Researcher: The surface this nanobody covers on the EthD protein spans helices, neighbouring strands and a little loop, mixing hydrophobic and charged side chains.

The target sequence is MMIARWTCEAKFGMKSETLALHKEWAEQIGSQTDIDMSKSRIVTGSVGAKEAIIQDEFEIDNLAELDAFFNKIASIKMHADWGKKMGEVIVSGSTYWEVFRVVE

The starting binder is QVQLQESGGGLVQPGGSLRLSCAASGFTDGPYLTYWVRQAPEKGLEWVSTISDDGSDIYYADSVKGRFTVSRDNAKNTLYLQMNSLKPEDAAQYYCAKRDLSSFPGLRFYRGQGTQVTVSS

Predicted starting complex, target first:
């Protein structure tokens, strides 16, 4: 099992809007994918982590499943529209994906 | 300008071996998903293998596991696929591919022109 995590940094004063867009994504776009969004989580900085950082993560079985997920969301117009809105509230160039192997 | 160039394809007998290479140029520092895919005539793309940027995580499709080995030489920006015990069902156009995990909102996908593997029956 692996964890896929997307990280972004909200612009000053835009954190509430950024979090709302993460929830919108899960409800409107993530629900159309094969990923079980009930096992996803969104976290933000508290102690030791920057306050403006927001991370959205979910479980995957392998990297092929992750690639299928990326292909699926690229086909959803709502995802592109969401991307434009998100781009207005996050720090430019702050986003990245990471993939972790769960140690059992 | 990014480029992926596959080479090393050819004609082999069943049970034979081939080593494919993929030279990468123009890519920024990662992260990327890097993989081999293949396409037989009249079929869609089939995922073959995925390798992490540092080579520490490697996955294979069940159909090739134990017969194919992927590796990379990051100093040469080159990806390899060692194919052993080749079967007629392995005949396909083989592509190396990268997906840019830092692009937003779409994750850019890159693929070379491929190299043909033919297995005579």
């Amino acid at each position: 099992m692996m964890i896929a995590r997307w990280t972004c940094e909200a612009k000053f004063g835009m954190k509430s809007e950024t979090l709302a867009l993460h929830k919108e994504w899960a409800e409107q776009i993530g629900s159309q994918t094969d990923i079980d969004m009930s096992k996803s989580r969104i976290v933000t900085g508290s102690v030791g982590a920057k306050e403006a950082i927001i991370q959205d993560e979910f479980e995957i079985d392998n990297l092929a499943e992750l690639d299928a997920f990326f292909n699926k969301i690229a086909s959803i117009k709502m995802h592109a529209d969401w991307g434009k809105k998100m781009g207005e509230v996050i720090v430019s160039g702050s986003t990245y994906w990471e993939v972790f192997r769960v140690v059992e | 300008q990014v480029q992926l160039q596959e080479s090393g394809g050819g004609l082999v007998q069943p049970g034979g071996s081939l080593r494919l290479s993929c030279a990468a140029s123009g890519f920024t520092d990662g992260p990327y998903l890097t993989y081999w895919v293949r396409q037989a005539p009249e079929k869609g793309l089939e995922w073959v293998s995925t390798i992490s940027d540092d080579g520490s995580d490697i996955y294979y499709a069940d159909s090739v596991k134990g017969r194919f080995t992927v590796s990379r030489d990051n100093a040469k920006n080159t990806l390899y696929l060692q194919m052993n015990s080749l079967k007629p069902e392995d005949a396909a156009q083989y592509y190396c591919a990268k997906r840019d995990l830092s692009s937003f909102p779409g994750l850019r996908f890159y693929r070379g022109q491929g190299t043909q593997v033919t297995v005579s029956s």

How should I read the comparisons?

Modeller: Every structure and binding outcome here comes from computation, not experiment. Each trial makes a swap in the incumbent, the best binder so far. Numbering is sequential along each chain, not an antibody scheme.

Researcher: In the binder's CDR3, F104 rests against target W6, W82, M86, I90 and T95. Good or bad for binding: F104→L?

Modeller: Bad, by prediction, so F104 stays. The variant has no reliable placement on the target, leaving its contacts unknown. Leucine may cover this largely hydrophobic patch less well than a broad ring.

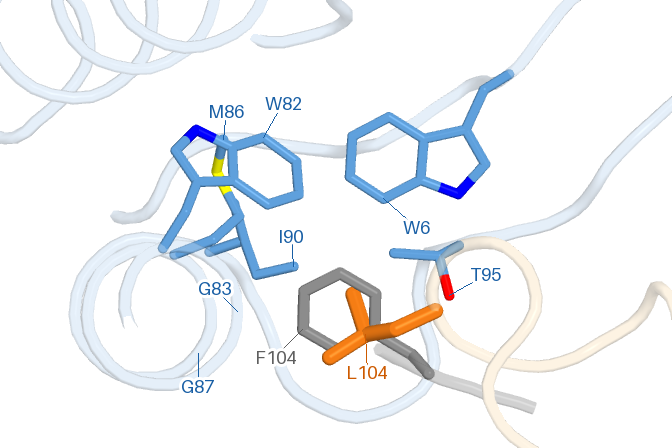
Binder swap F104→L, with the old side chain gray, the new one orange, and target W6, W82, G83, M86, G87, I90 and T95 blue. Here and below, any dashes link polar atoms that lie close in one sampled model; the discussion ignores those that don't recur across predictions.

Researcher: P31, in CDR1, only grazes target W97. Does P31→R strengthen binding?

Modeller: Yes, predicted binding strengthens, and this becomes the incumbent. R31 lies against target Y96 and E98 and forms a salt bridge with E98. Its length and positive charge probably suit that aromatic and acidic pair.

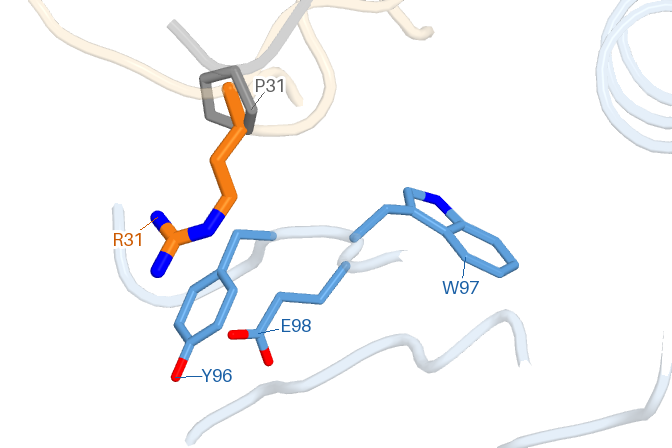
P31→R, with target Y96, W97 and E98.

Researcher: With R31 now reaching target Y96 and E98, what's the verdict on R31→Y?

Modeller: Unfavourable, with weaker modelled binding. Tyrosine makes no lasting target contact, perhaps because it lacks arginine's flexibility and charge.

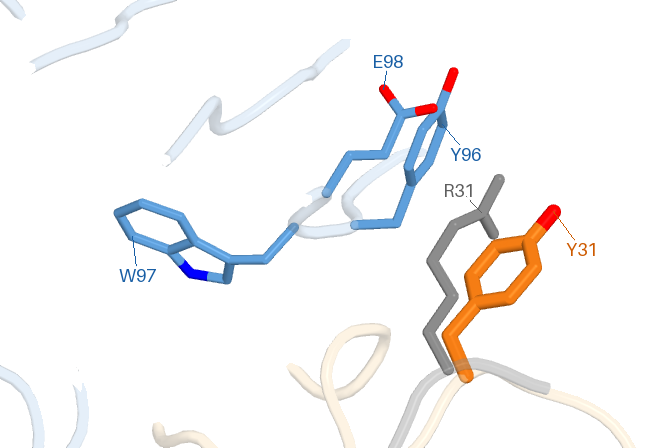
R31→Y, with target Y96, W97 and E98.

Researcher: The incumbent's F104 touches target W6, G83, M86, I90 and T95. Rate F104→V: helps, hurts, or neutral?

Modeller: It hurts predicted binding badly. No dependable bound arrangement emerges, but a short, branched valine seems unlikely to span the patch.

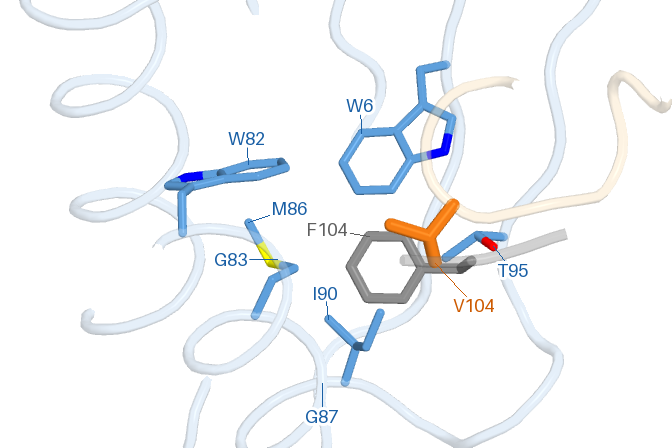
F104→V, with target W6, W82, G83, M86, G87, I90 and T95.

Researcher: R99, in CDR3, meets a target helix through a salt bridge to D67, packing with F70 and a hydrogen bond to N71. True or false: R99→I would cost some binding.

Modeller: True, and the computed loss is large. Isoleucine keeps only the F70 contact, and the binder shifts. Binder W47, Y59 and F104 gain contacts with target L63, R101 and G87, respectively. Meanwhile, binder R31 loses its packing with target E98, and binder D57 loses target M2 and its salt bridge to R101. Arginine's polar links probably hold the binder in register.

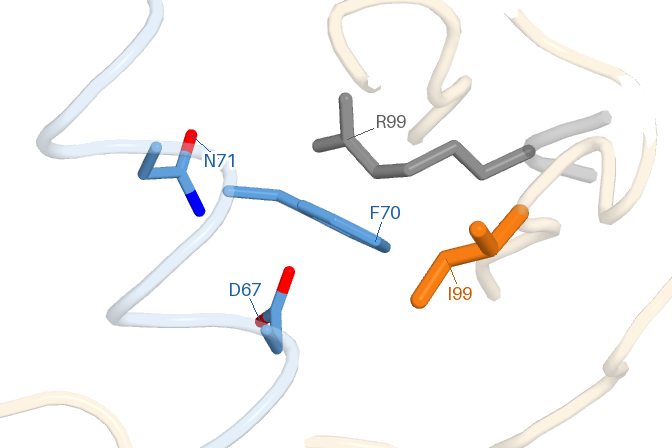
R99→I, with target D67, F70 and N71.

Researcher: S103, in CDR3, just brushes target T95. Is S103→P good or bad for binding?

Modeller: Bad, the prediction says. Proline has no persistent target contact. Binder R31 gains a hydrogen bond to the backbone of target W97 but stops packing with E98, and binder L101 loses its backbone hydrogen bond to W97. Proline's restricted backbone may bend the loop away from that pairing.

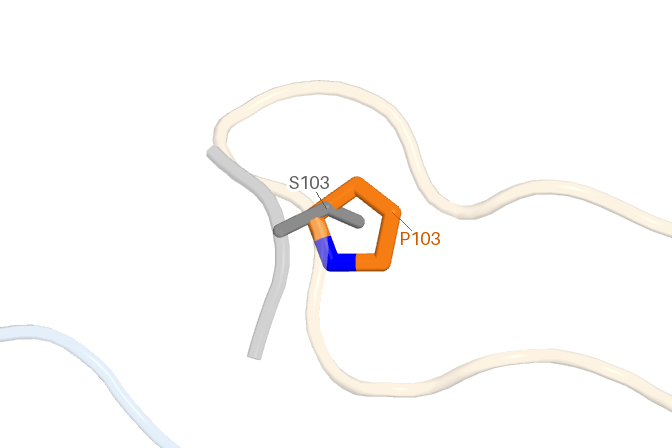
S103→P, with no target residue near enough to draw.

Researcher: Back to binder F104, nestled among target W6, G83, M86, I90 and T95. Does F104→M strengthen binding?

Modeller: No, predicted binding gets much weaker, and the complex cannot be modelled with confidence. Leucine, valine and methionine are all hydrophobic, so the ring's size and flat shape probably matter too.

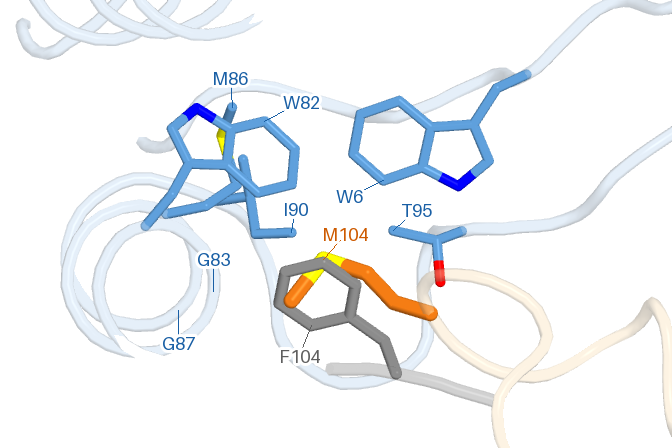
F104→M, with target W6, W82, G83, M86, G87, I90 and T95.

Researcher: Binder R31 still engages target Y96 and E98. What's the verdict on R31→W?

Modeller: Unfavourable: binding is expected to weaken. Like tyrosine, tryptophan finds no stable contact, suggesting that aromatic bulk cannot replace a flexible, charged chain here.

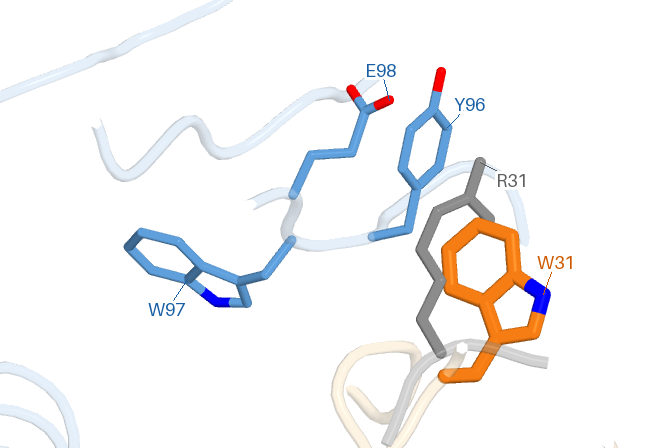
R31→W, with target Y96, W97 and E98.

Researcher: P105, in CDR3, sits against G83 in a target helix. Does P105→T help, hurt, or make no difference?

Modeller: It hurts modelled binding. Threonine touches target H79 instead, and binder F104 gains target G87, but binder R31 and L107 lose packing with target E98 and W97, respectively. Proline may maintain a useful loop shape at this position.

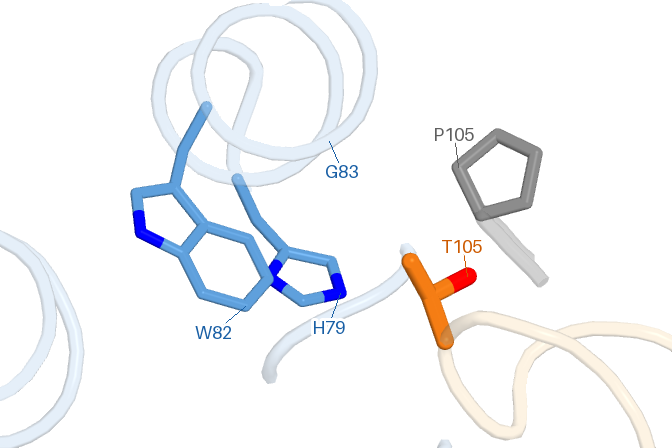
P105→T, with target H79, W82 and G83.

Researcher: L107, also in CDR3, leans on target F70 and W97. True or false: L107→P would cost some binding.

Modeller: False; it gains predicted binding and joins R31 in the incumbent. Proline keeps both aromatic partners. Binder F104 adds target G87, and the backbone of binder P105 forms a hydrogen bond to target H79, although binder R31 and D57 lose packing with target E98 and M2, respectively. A stiffer loop may seat these CDR3 residues better.

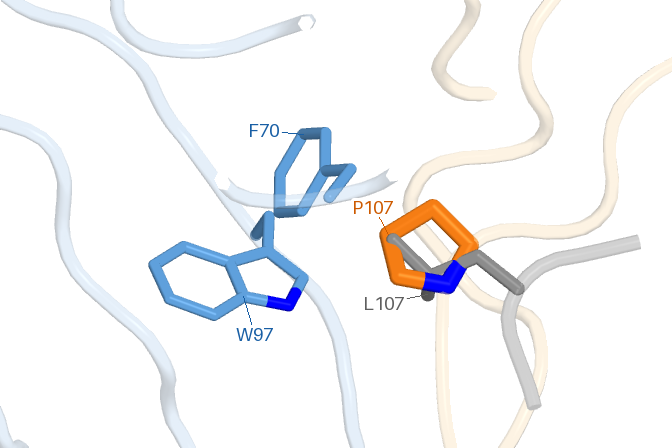
L107→P, with target F70 and W97.

Researcher: In this incumbent, R31 contacts only target Y96. What's the verdict on R31→V?

Modeller: Strongly unfavourable, with much weaker computed binding. Valine holds no steady contact and is probably too short to reach Y96.

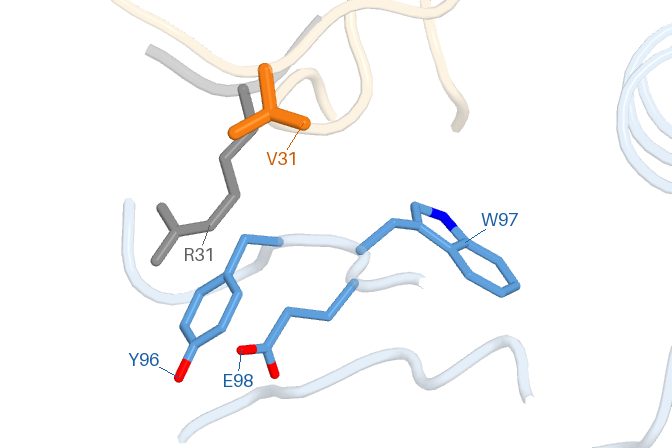
R31→V, with target Y96, W97 and E98.

Researcher: L101, in CDR3, touches target F70 and W97 and forms a backbone-to-backbone hydrogen bond with W97. Rate L101→Y: helps, hurts, or neutral?

Modeller: Hurts, as modelled. Tyrosine keeps those interactions and adds target L66 and V99, while binder P105 gains packing with target H79. However, binder T50 and Y59 lose target L63 and M2, respectively. Accommodating the larger ring may loosen the CDR2 side of the interface.

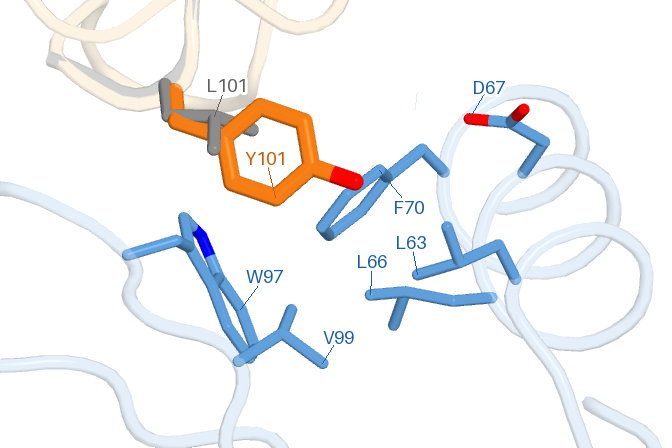
L101→Y, with target L63, L66, D67, F70, W97 and V99.

Researcher: Binder R31 still rests on target Y96. True or false: R31→L would cost some binding.

Modeller: True, with a large predicted loss. Leucine merely skims target W97. This incumbent has no salt bridge to target E98 to lose, so arginine's reach to Y96 probably counts in its own right.

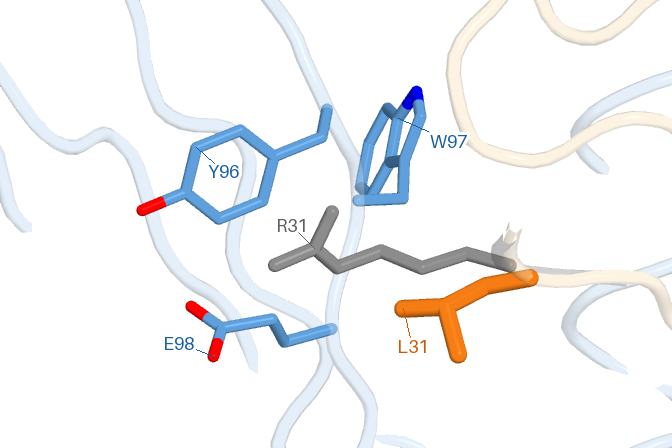
R31→L, with target Y96, W97 and E98.

Researcher: D54, in CDR2, has no consistent contact with the target. Does D54→G strengthen binding?

Modeller: Yes, computed binding improves, and the swap is carried forward. Glycine has no steady contact either, but binder R31 regains its salt bridge to target E98, and binder W47 and P105 add packing with target L63 and H79, respectively. Backbone freedom or removal of a charge might help, but the contacts don't establish why.

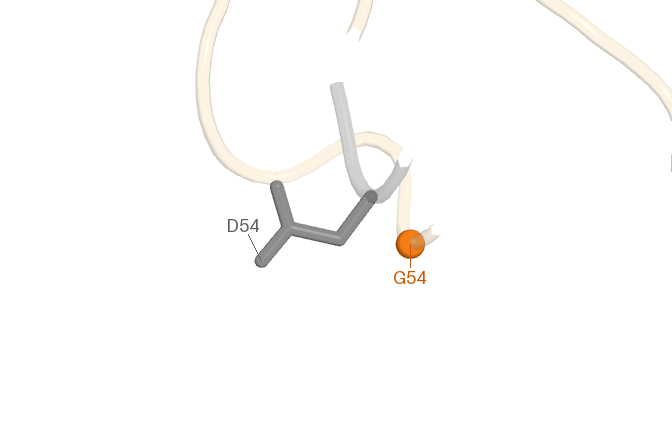
D54→G, with no target residue near enough to draw.

Researcher: D57, also in CDR2, forms a salt bridge with target R101. Good or bad for binding: D57→A?

Modeller: Neither: predicted binding is about the same, so the incumbent keeps D57. Alanine loses the bridge and makes no lasting contact. The ion pair may barely repay the cost of shedding water.

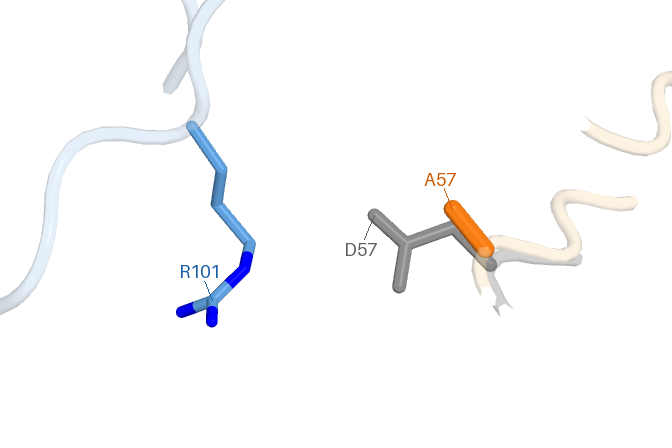
D57→A, with target R101.

Researcher: Binder L101 still meets target F70 and W97, with its backbone bond to W97. What's the verdict on L101→W?

Modeller: Very unfavourable, with far weaker predicted binding. There is no trustworthy bound structure to inspect, but together with tyrosine's result, this suggests limited room for large rings.

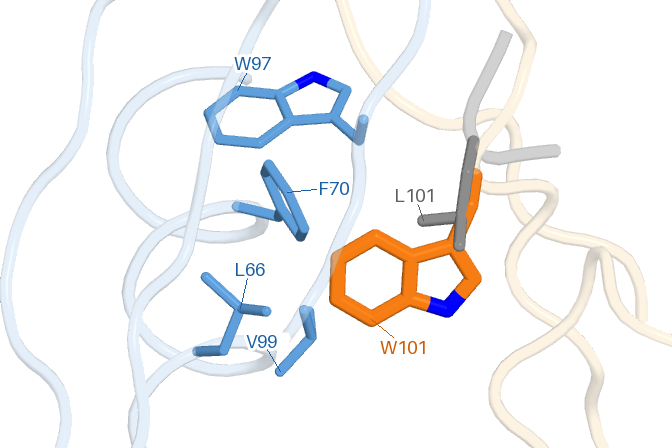
L101→W, with target L66, F70, W97 and V99.

Researcher: Which design ranks best overall?

Modeller: The one combining P31→R, D54→G and L107→P. It is predicted to bind far better than the start, with a confidently modelled interface.

Its sequence is QVQLQESGGGLVQPGGSLRLSCAASGFTDGRYLTYWVRQAPEKGLEWVSTISDGGSDIYYADSVKGRFTVSRDNAKNTLYLQMNSLKPEDAAQYYCAKRDLSSFPGPRFYRGQGTQVTVSS

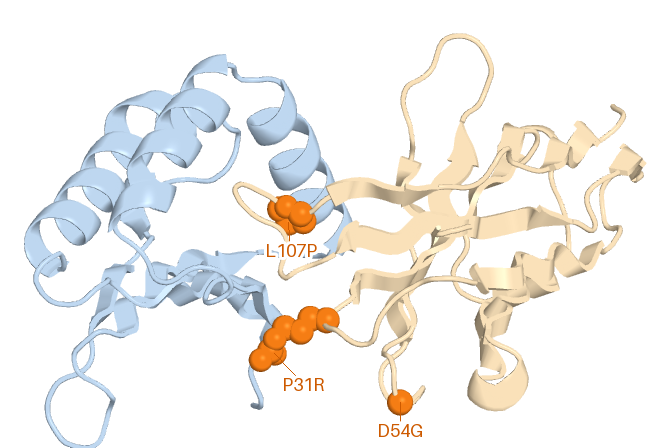
The whole final complex, with the target pale blue, the binder pale orange, and side chains that differ from the start as orange spheres.

Researcher: What does this target want from a binder?

Modeller: The predictions favour a closely fitted CDR3. That means phenylalanine at 104 for the patch around target W6, M86 and I90, arginine at 99 for target D67 and N71, and leucine at 101 against target F70 and W97, with its backbone bond intact. They prefer proline at binder positions 105 and 107, glycine over aspartate at 54, and a long, positive arginine at 31 for target Y96 and E98.

Binder Y35, W47, T50 and Y59 complete the modelled interface around target M2, L63, A64 and D67, though no swap tests them. The salt bridge from binder D57 appears dispensable.

On the binder, the predictions argue against replacing the ring at 104 with a nonaromatic chain, putting hydrophobic residues at 31 or 99, crowding 101 with a large ring, or placing proline at 103.